User: My target is a DUF3006 domain-containing protein from Bacillota, possibly just one domain of it, and my binder is an antibody Fv. Where do they meet?

Target: MGKYGWDSKIGDLLADERCVAVFKEILPAALESPLLKLVKGKPVGVVLDSQKKIPQEKRDALKAALEAIE

Starting Fv: VH: QVQLVQSGAEVKKPGASVKVSCKASGYDFKLYDINWMRQAPGQGLEWMGWIKPSSGQTKYADKFQGRVTFTLDTSISTAYMELSRLRSDDTAVYYCARAAIVTDELHYWGQGTLVTVSS VL: DVVMTQSPLSLPVTLGQPASISCRSSQSLVDSDGDNYLHWYLQKPGQSPQLLIYKASTRFSGVPDRFSGSGSGTDFTLKISRVEAEDVGVYYCMQSFQLPYTFGQGTKLEIK

Backbone model:
């Protein structure tokens, strides 16, 4: 069973360097967002699925990669 | 492995300046802020400020404002702390540390650099 | 500035016994999401500090489960369920809720 998923809080993901690496690989712009502190308590899925500019393929890849972290 | 390797010990006269380096490896230098702390002999830890490698933005504790400058050389993944107009009560071990994104706890620390200011 | 007050300042402990360290802040450290910006570090003799617990209760990677943190707002506790020889050193709490970030005075844990 994986430690993270689409319901994980952004702040919890960013506290794990393995998750940061996944973001850097798949969606590096998210790590540079000035809004990170504002959204840290939100599920990553809620935030990213509201971002229509992000391709579904990237969101799916990110979700899968996060779920693979033990 | 994440490493922060600091420059060696320094002995200075009052009124001089010191520049301590902190070379980072094992991670993407631009992703995490570098904080600077110091610890006077036999005393506790004191936060001096931080620098953001992504933008160069700095924050300094008011106590050090006007005497401390943080800089970067991103091409060699190195942060610097320069403290000017040294006085004997600046004698301390100076540390750099990498802060977490968002909540700023200090995950990894350098080995420390002793700066001795002798009158 | 947020004042961080630790007690006790000196803590002699017998090997294998529990230890408890208190940290109080002069202001609340909890944000609107319920996160406490209170962190615990251990500085072993001759070493730089190392992170043990962040956000009051979360163990950092590689930290043994005999270390635990609790508390919220202004009153926080670090507990060691069974003290080992490698636990000797000075323990610091730190707040990152507001600038300037501040540390407690330290608690020196010694084996008696």
């Amino acid at each position: 069973m994986g430690k993270y998923g689409w319901d994980s809080k952004i702040g919890d993901l960013l506290a794990d360097e393995r998750c940061v690496a996944v973001f850097k690989e798949i969606l590096p712009a998210a790590l540079e967002s000035p809004l990170l502190k504002l959204v840290k308590g939100k599920p990553v899925g809620v935030v990213l699925d509201s971002q229509k500019k992000i391709p579904q393929e990237k969101r799916d890849a990110l979700k899968a990669a996060l779920e693979a972290i033990e | 492995q994440v490493q922060l390797v600091q420059s060696g010990a320094e002995v200075k006269k009052p009124g001089a300046s010191v520049k301590v380096s902190c070379k980072a490896s094992g991670y993407d230098f631009k992703l995490y802020d570098i904080n600077w702390m110091r610890q006077a002999p036999g005393q506790g830890l004191e936060w001096m400020g931080w620098i953001k490698p992504s933008s160069g933005q700095t924050k300094y504790a008011d106590k050090f404002q006007g005497r401390v400058t943080f800089t970067l050389d991103t091409s060699i993944s190195t942060a610097y702390m320069e403290l000017s107009r040294l006085r004997s009560d600046d004698t301390a071990v100076y540390y750099c540390a990498r802060a977490a994104i968002v909540t700023d706890e200090l995950h990894y620390w350098g080995q420390g650099t002793l700066v001795t200011v002798s009158s | 500035d947020v004042v961080m007050t630790q007690s006790p300042l000196s803590l002699p402990v017998t090997l294998g016994q529990p230890a408890s360290i208190s940290c109080r802040s002069s202001q609340s450290l909890v944000d609107s999401d319920g996160d406490n910006y209170l962190h615990w570090y251990l500085q072993k003799p001759g070493q730089s500090p190392q992170l043990l617990i962040y956000k009051a209760s979360t163990r950092f990677s590689g930290v043994p489960d005999r270390f635990s943190g609790s508390g919220s707002g202004t009153d926080f506790t670090l507990k060691i369920s069974r003290v080992e020889a490698e636990d000797v050193g000075v323990y610091y709490c730190m707040q990152s809720f507001q600038l300037p970030y501040t540390f407690g005075q330290g608690t020196k844990l010694e084996i008696k």

Expert: The site is mostly helical. It combines target hydrophobics L14, A15, V20 and L31 with acidic D12 and E17 and basic K24, K37 and K40. Numbering runs sequentially along each chain, without an antibody scheme. All structures and binding outcomes here are predictions about the interface, with no experiment behind them.

User: The first candidate has three heavy mutations: L to W at position 31, R to P at 98 and D to I at 104. The leucine rests against target L31, while the arginine and aspartate form salt bridges with target E17 and K37, respectively. Is it a weaker or stronger partner?

Expert: Far weaker, the prediction suggests, with no reliable binding arrangement. Losing two charge pairs is a plausible cause, though the bulky tryptophan or backbone-restricting proline could also matter. The starting design remains the current lead.

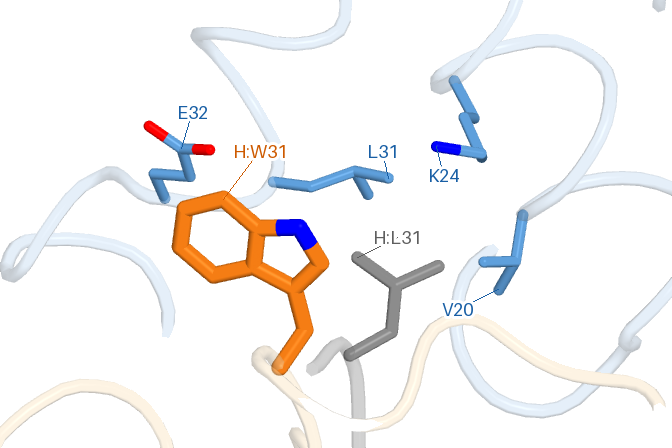
Heavy L to W at position 31 is overlaid on the earlier pose, with the old side chain gray, the new one orange and target V20, K24, L31 and E32 blue. Here and below, any dashes link polar atoms that lie close in one sampled model; only those that persist from model to model count as bonds in the text.

User: Now take heavy L to W at position 31, heavy R to T at 98 and light D to N at 33. The originals contact target L31, E17 and K40, respectively. Is this affinity-enhancing, affinity-reducing or neutral?

Expert: Strongly affinity-reducing, as modelled, and the Fv cannot be placed with confidence. Threonine and asparagine can hydrogen-bond but lack the charge for salt bridges. That may explain the drop, although no mutation is isolated.

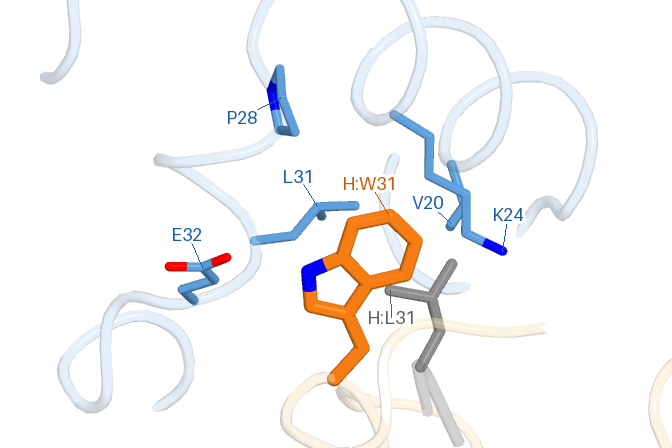
Heavy L to W at position 31 appears with target V20, K24, P28, L31 and E32.

User: In the first heavy loop, consider G to Y at position 26, D to A at 28 and Y to M at 32. The glycine grazes target E17, the aspartate packs and pairs with target K24, and the tyrosine brushes target E17 and V20. How is the thermodynamic favourability of binding affected?

Expert: It is predicted to fall steeply, leaving no dependable pose. A charge pair, an aromatic ring and glycine's flexibility disappear together, and any of them could be responsible.

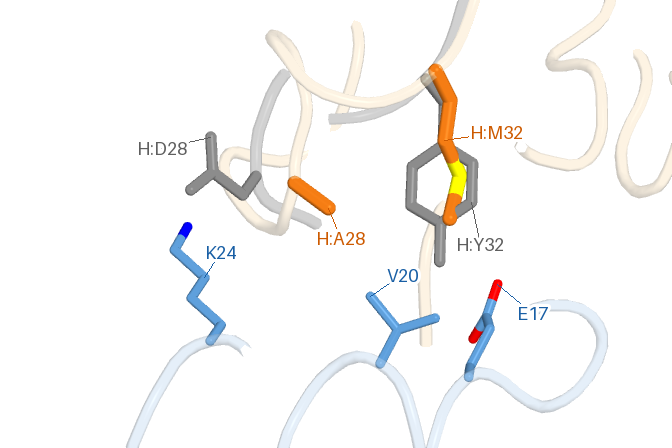
Heavy Y to M at position 32 and D to A at 28 appear with target E17, V20 and K24.

User: Light D35 forms a salt bridge with target K40. Does D to L at position 35 enhance affinity over the current lead?

Expert: No, predicted affinity is greatly diminished, and the placement becomes uncertain. Light D31, D33 and D35 normally surround that lysine with negative charge. Leucine probably disrupts this cluster by putting hydrocarbon beside a charged group that needs polar partners.

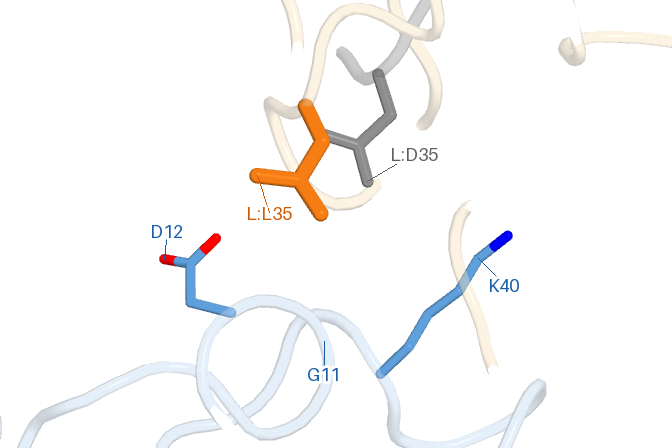
Light D to L at position 35 is shown with target G11, D12 and K40.

User: Heavy V102, in the third loop, sits against target L14 and K40. Does V to L at position 102 make a weaker or stronger partner?

Expert: Apparently neither, by the prediction. Leucine keeps both contacts and reaches target L36 and K37, but the salt bridge from heavy D104 to target K37 is lost. These changes may cancel out, and valine stays.

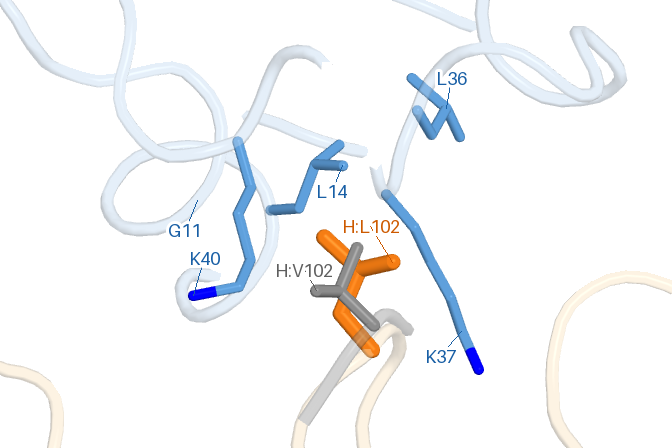
Heavy V to L at position 102 sits among target L14, L36, K37 and K40.

User: How would you classify heavy H to S at position 107? The histidine only skims target A15.

Expert: Neutral for computed affinity. Serine makes no lasting contact with the target, which suggests that the histidine's light touch contributes little. The current lead is unchanged.

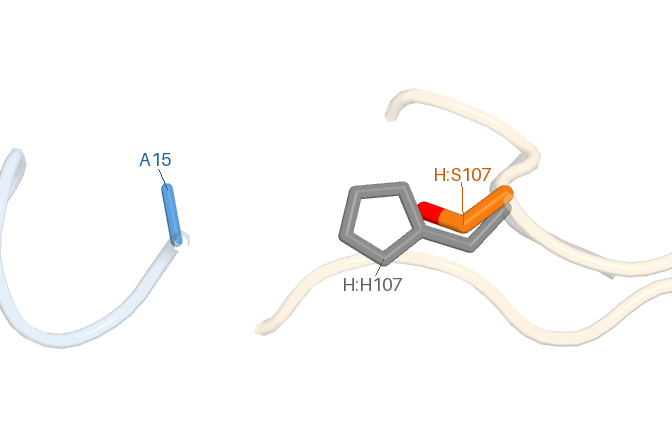
Heavy H to S at position 107 is drawn with target A15.

User: Light Y54, a framework residue, lies against target A15. What does Y to F at position 54 do to the favourability of binding?

Expert: It is essentially unaffected in the model. Phenylalanine covers the same alanine, so the ring seems sufficient without its hydroxyl. The mutation is not carried forward.

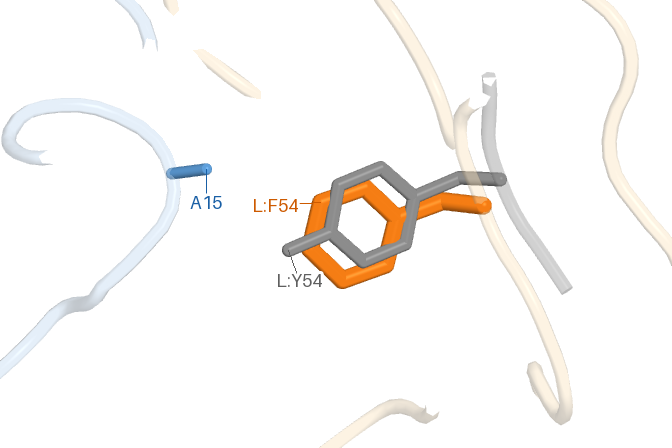
Light Y to F at position 54 appears beside target A15.

User: Next come heavy Y to H at position 27, heavy D to W at 28 and light D to Y at 35. The tyrosine grazes target E17, and the aspartates pair with target K24 and K40, respectively. Is affinity enhanced over the current lead?

Expert: No, it is expected to be sharply diminished, and no trustworthy pose emerges. Two target lysines each lose an acidic partner to a bulky aromatic. This fits the leucine result at light 35, without showing which mutation matters most.

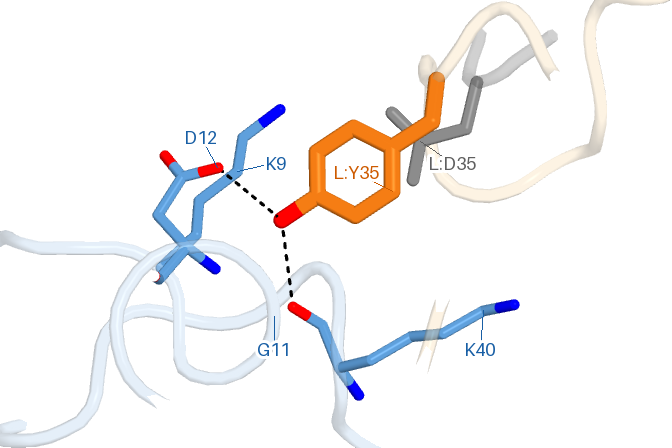
Light D to Y at position 35 is shown with target K9, G11, D12 and K40.

User: What about heavy Y to F at position 27 alone, given that faint contact with target E17? Weaker or stronger?

Expert: Neither, going by the model. Phenylalanine has no persistent target contact, so the hydroxyl looks dispensable. Elsewhere, light D33 settles against target G41 without evident benefit. The current lead stands.

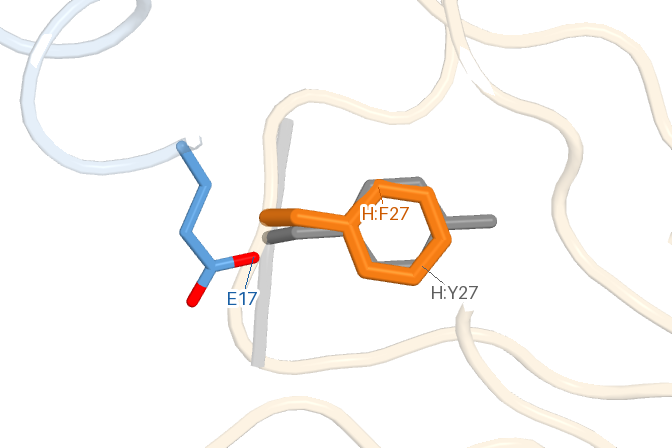
Heavy Y to F at position 27 is drawn with target E17.

User: Heavy K30 has no steady partner on the target. Classify K to T at position 30 for its effect on affinity.

Expert: Affinity-enhancing, as predicted, and this candidate becomes the current lead. Threonine just reaches target K24. Heavy L31 now lies against target V20, heavy Y32 meets target E17, and heavy S54 hydrogen-bonds to target E32. In exchange, heavy D28 and L31 stop packing against target K24 and L31, respectively, and heavy D104 loses its bridge to target K37. Removing a positive charge near target K24 may let the loop settle more comfortably.

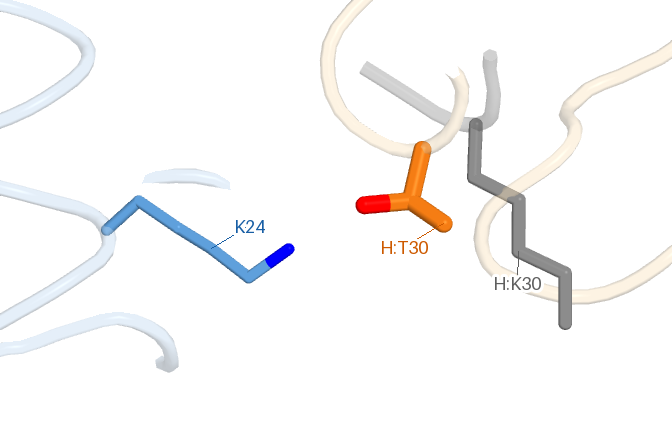
Heavy K to T at position 30 appears beside target K24.

User: On that lead, consider heavy Y to P at position 32, heavy R to S at 98 and light Y to L at 37. Both heavy residues engage target E17, and the light tyrosine leans on target K37. What happens to binding favourability?

Expert: It goes far down in the prediction, with no convincing pose. Target E17 loses two partners, and proline may distort the first heavy loop, but these effects cannot be separated from the light mutation.

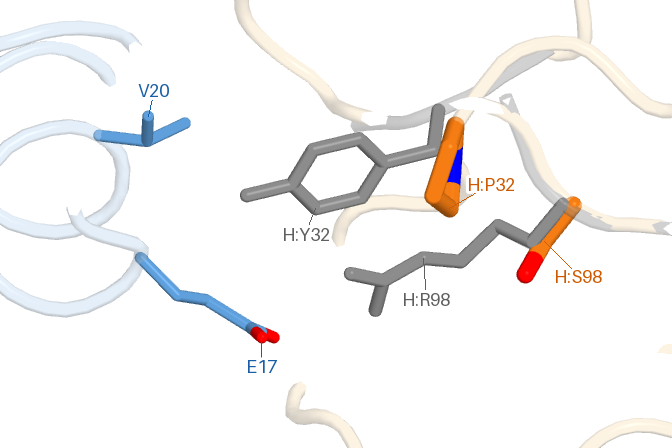
Heavy Y to P at position 32 and R to S at 98 are overlaid on the earlier pose near target E17 and V20.

User: Light D31 also pairs with target K40. Does D to E at position 31 enhance affinity over the current lead?

Expert: No, modelled affinity is diminished. The salt bridge survives, but the pose shifts. Heavy L31 trades target V20 and K24 for target L31, and heavy Y32 stops packing against target E17, while heavy D28 and V102 gain contact with target K24 and L14, respectively. Glutamate's extra methylene probably forces a less suitable seating, so aspartate stays.

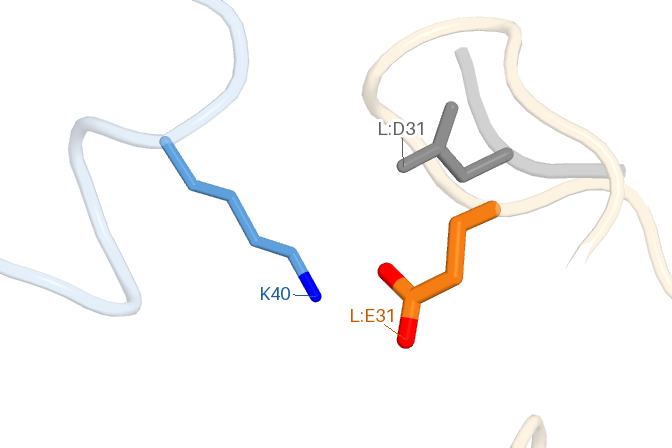
Light D to E at position 31 is shown with target K40, with the old binder overlaid on the new pose.

User: Heavy Y32 rests against target E17. Is the candidate with Y to E at position 32 a weaker or stronger partner?

Expert: Much weaker, it appears from the model, which finds no secure placement. Losing the ring and putting an acid near target E17 probably both hurt. The methionine and proline candidates also lack this ring, though their other mutations cloud the comparison.

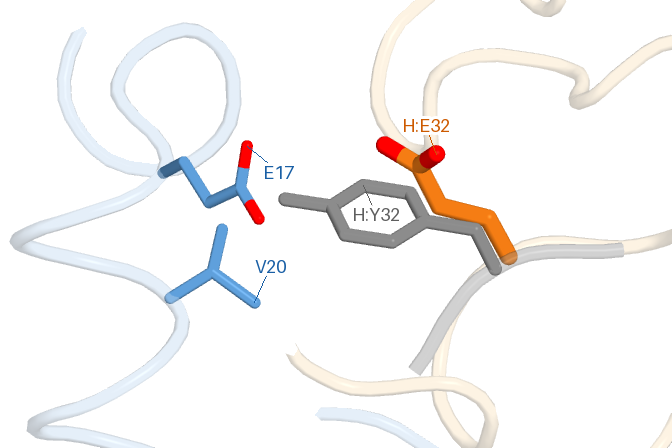
Heavy Y to E at position 32 is overlaid on the earlier pose beside target E17 and V20.

User: Heavy L31 currently presses against target V20 and K24. How do you classify L to T at position 31?

Expert: Affinity-enhancing by prediction, so it joins heavy T30 in the current lead. Threonine only brushes target V20, K24 and L31. Heavy D28 regains its packing with target K24, and heavy Y32 moves from target E17 to V20. A smaller side chain may give its neighbours room, though the contacts alone do not settle the reason.

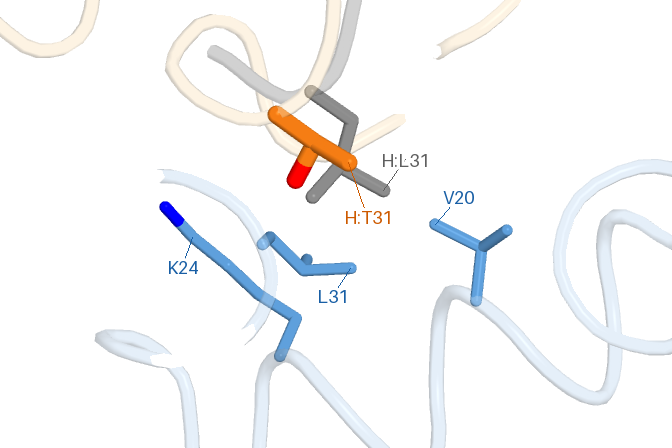
Heavy L to T at position 31 appears with target V20, K24 and L31.

User: Now combine heavy H to R at position 107, light T to N at 58 and light L to I at 99. None of the originals consistently touches the target in the current lead. How does binding favourability respond?

Expert: It is computed to rise greatly, and all three mutations enter the current lead. Heavy R107 forms a salt bridge with target E17 and hydrogen-bonds to the backbone of target A15. Neighbouring heavy Y108 gains packing and a hydrogen bond with target E17. Neither new light residue makes a steady contact. Arginine's reach and charge offer a plausible explanation, but no candidate tests it alone.

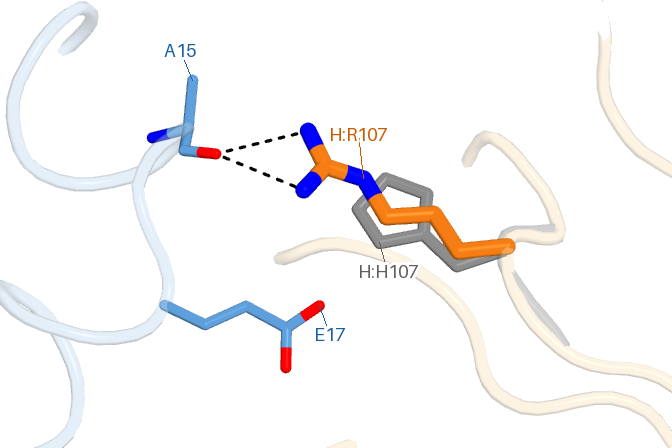
Heavy H to R at position 107 is drawn with target A15 and E17.

User: Take heavy Q to K at position 57, I to P at 101 and E to S at 105. Only the isoleucine has steady contacts, with target L14 and V20. Is affinity enhanced over the current lead?

Expert: No, it is predicted to be diminished, so none is kept. Proline scarcely reaches those two residues, the new lysine and serine make no lasting contact, and light Y37 loses its packing against target K37. Reduced hydrophobic coverage may be responsible, though the added net positive charge could also matter at this lysine-rich site.

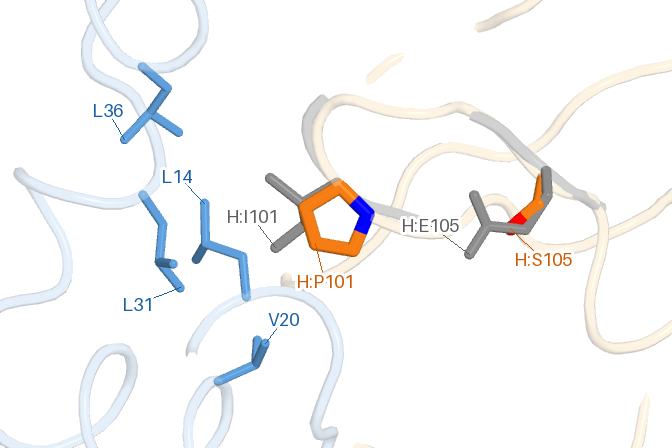
Heavy I to P at position 101 and E to S at 105 appear with target L14, V20, L31 and L36.

User: Which design comes out best overall?

Expert: The one carrying heavy T30, T31 and R107 with light N58 and I99. It is predicted to bind far better than the start, with a confidently modelled interface.

Its sequence: VH: QVQLVQSGAEVKKPGASVKVSCKASGYDFTTYDINWMRQAPGQGLEWMGWIKPSSGQTKYADKFQGRVTFTLDTSISTAYMELSRLRSDDTAVYYCARAAIVTDELRYWGQGTLVTVSS VL: DVVMTQSPLSLPVTLGQPASISCRSSQSLVDSDGDNYLHWYLQKPGQSPQLLIYKASNRFSGVPDRFSGSGSGTDFTLKISRVEAEDVGVYYCMQSFQIPYTFGQGTKLEIK

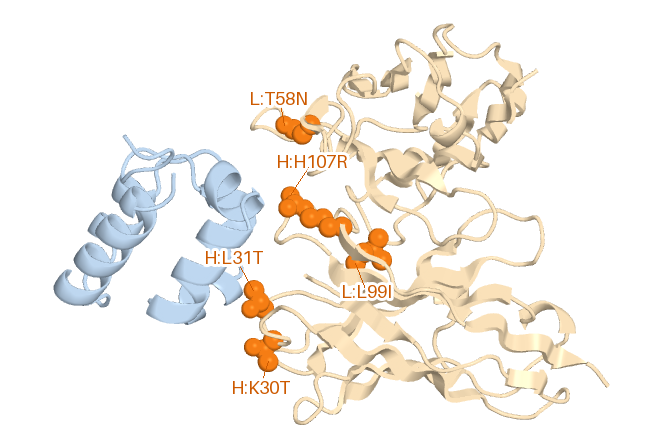
The whole final complex shows the target in pale blue and the binder in pale orange, with side chains that differ from the start as orange spheres.

User: What does this target want from a binder?

Expert: The predictions favour matched charges around a hydrophobic patch. Target K40 suits short acids at light 31, 33 and 35, while target E17 suits arginines at heavy 98 and 107, supported by heavy Y108. Aliphatic side chains at heavy 101 and 102 cover target L14, V20, L36, K37 and K40, and the rings of heavy Y32 and light Y37 meet target V20 and K37, respectively. Near target K24, small polar threonines are favoured at heavy 30 and 31, alongside heavy D28. In the final model, heavy T30 hydrogen-bonds to that lysine and heavy S54 to target E32.

Single mutations argue against leucine at light 35, a longer acid at light 31 and an acid at heavy 32. Replacing heavy D28, R98 or I101 also looks risky, although that evidence comes only from combined mutations.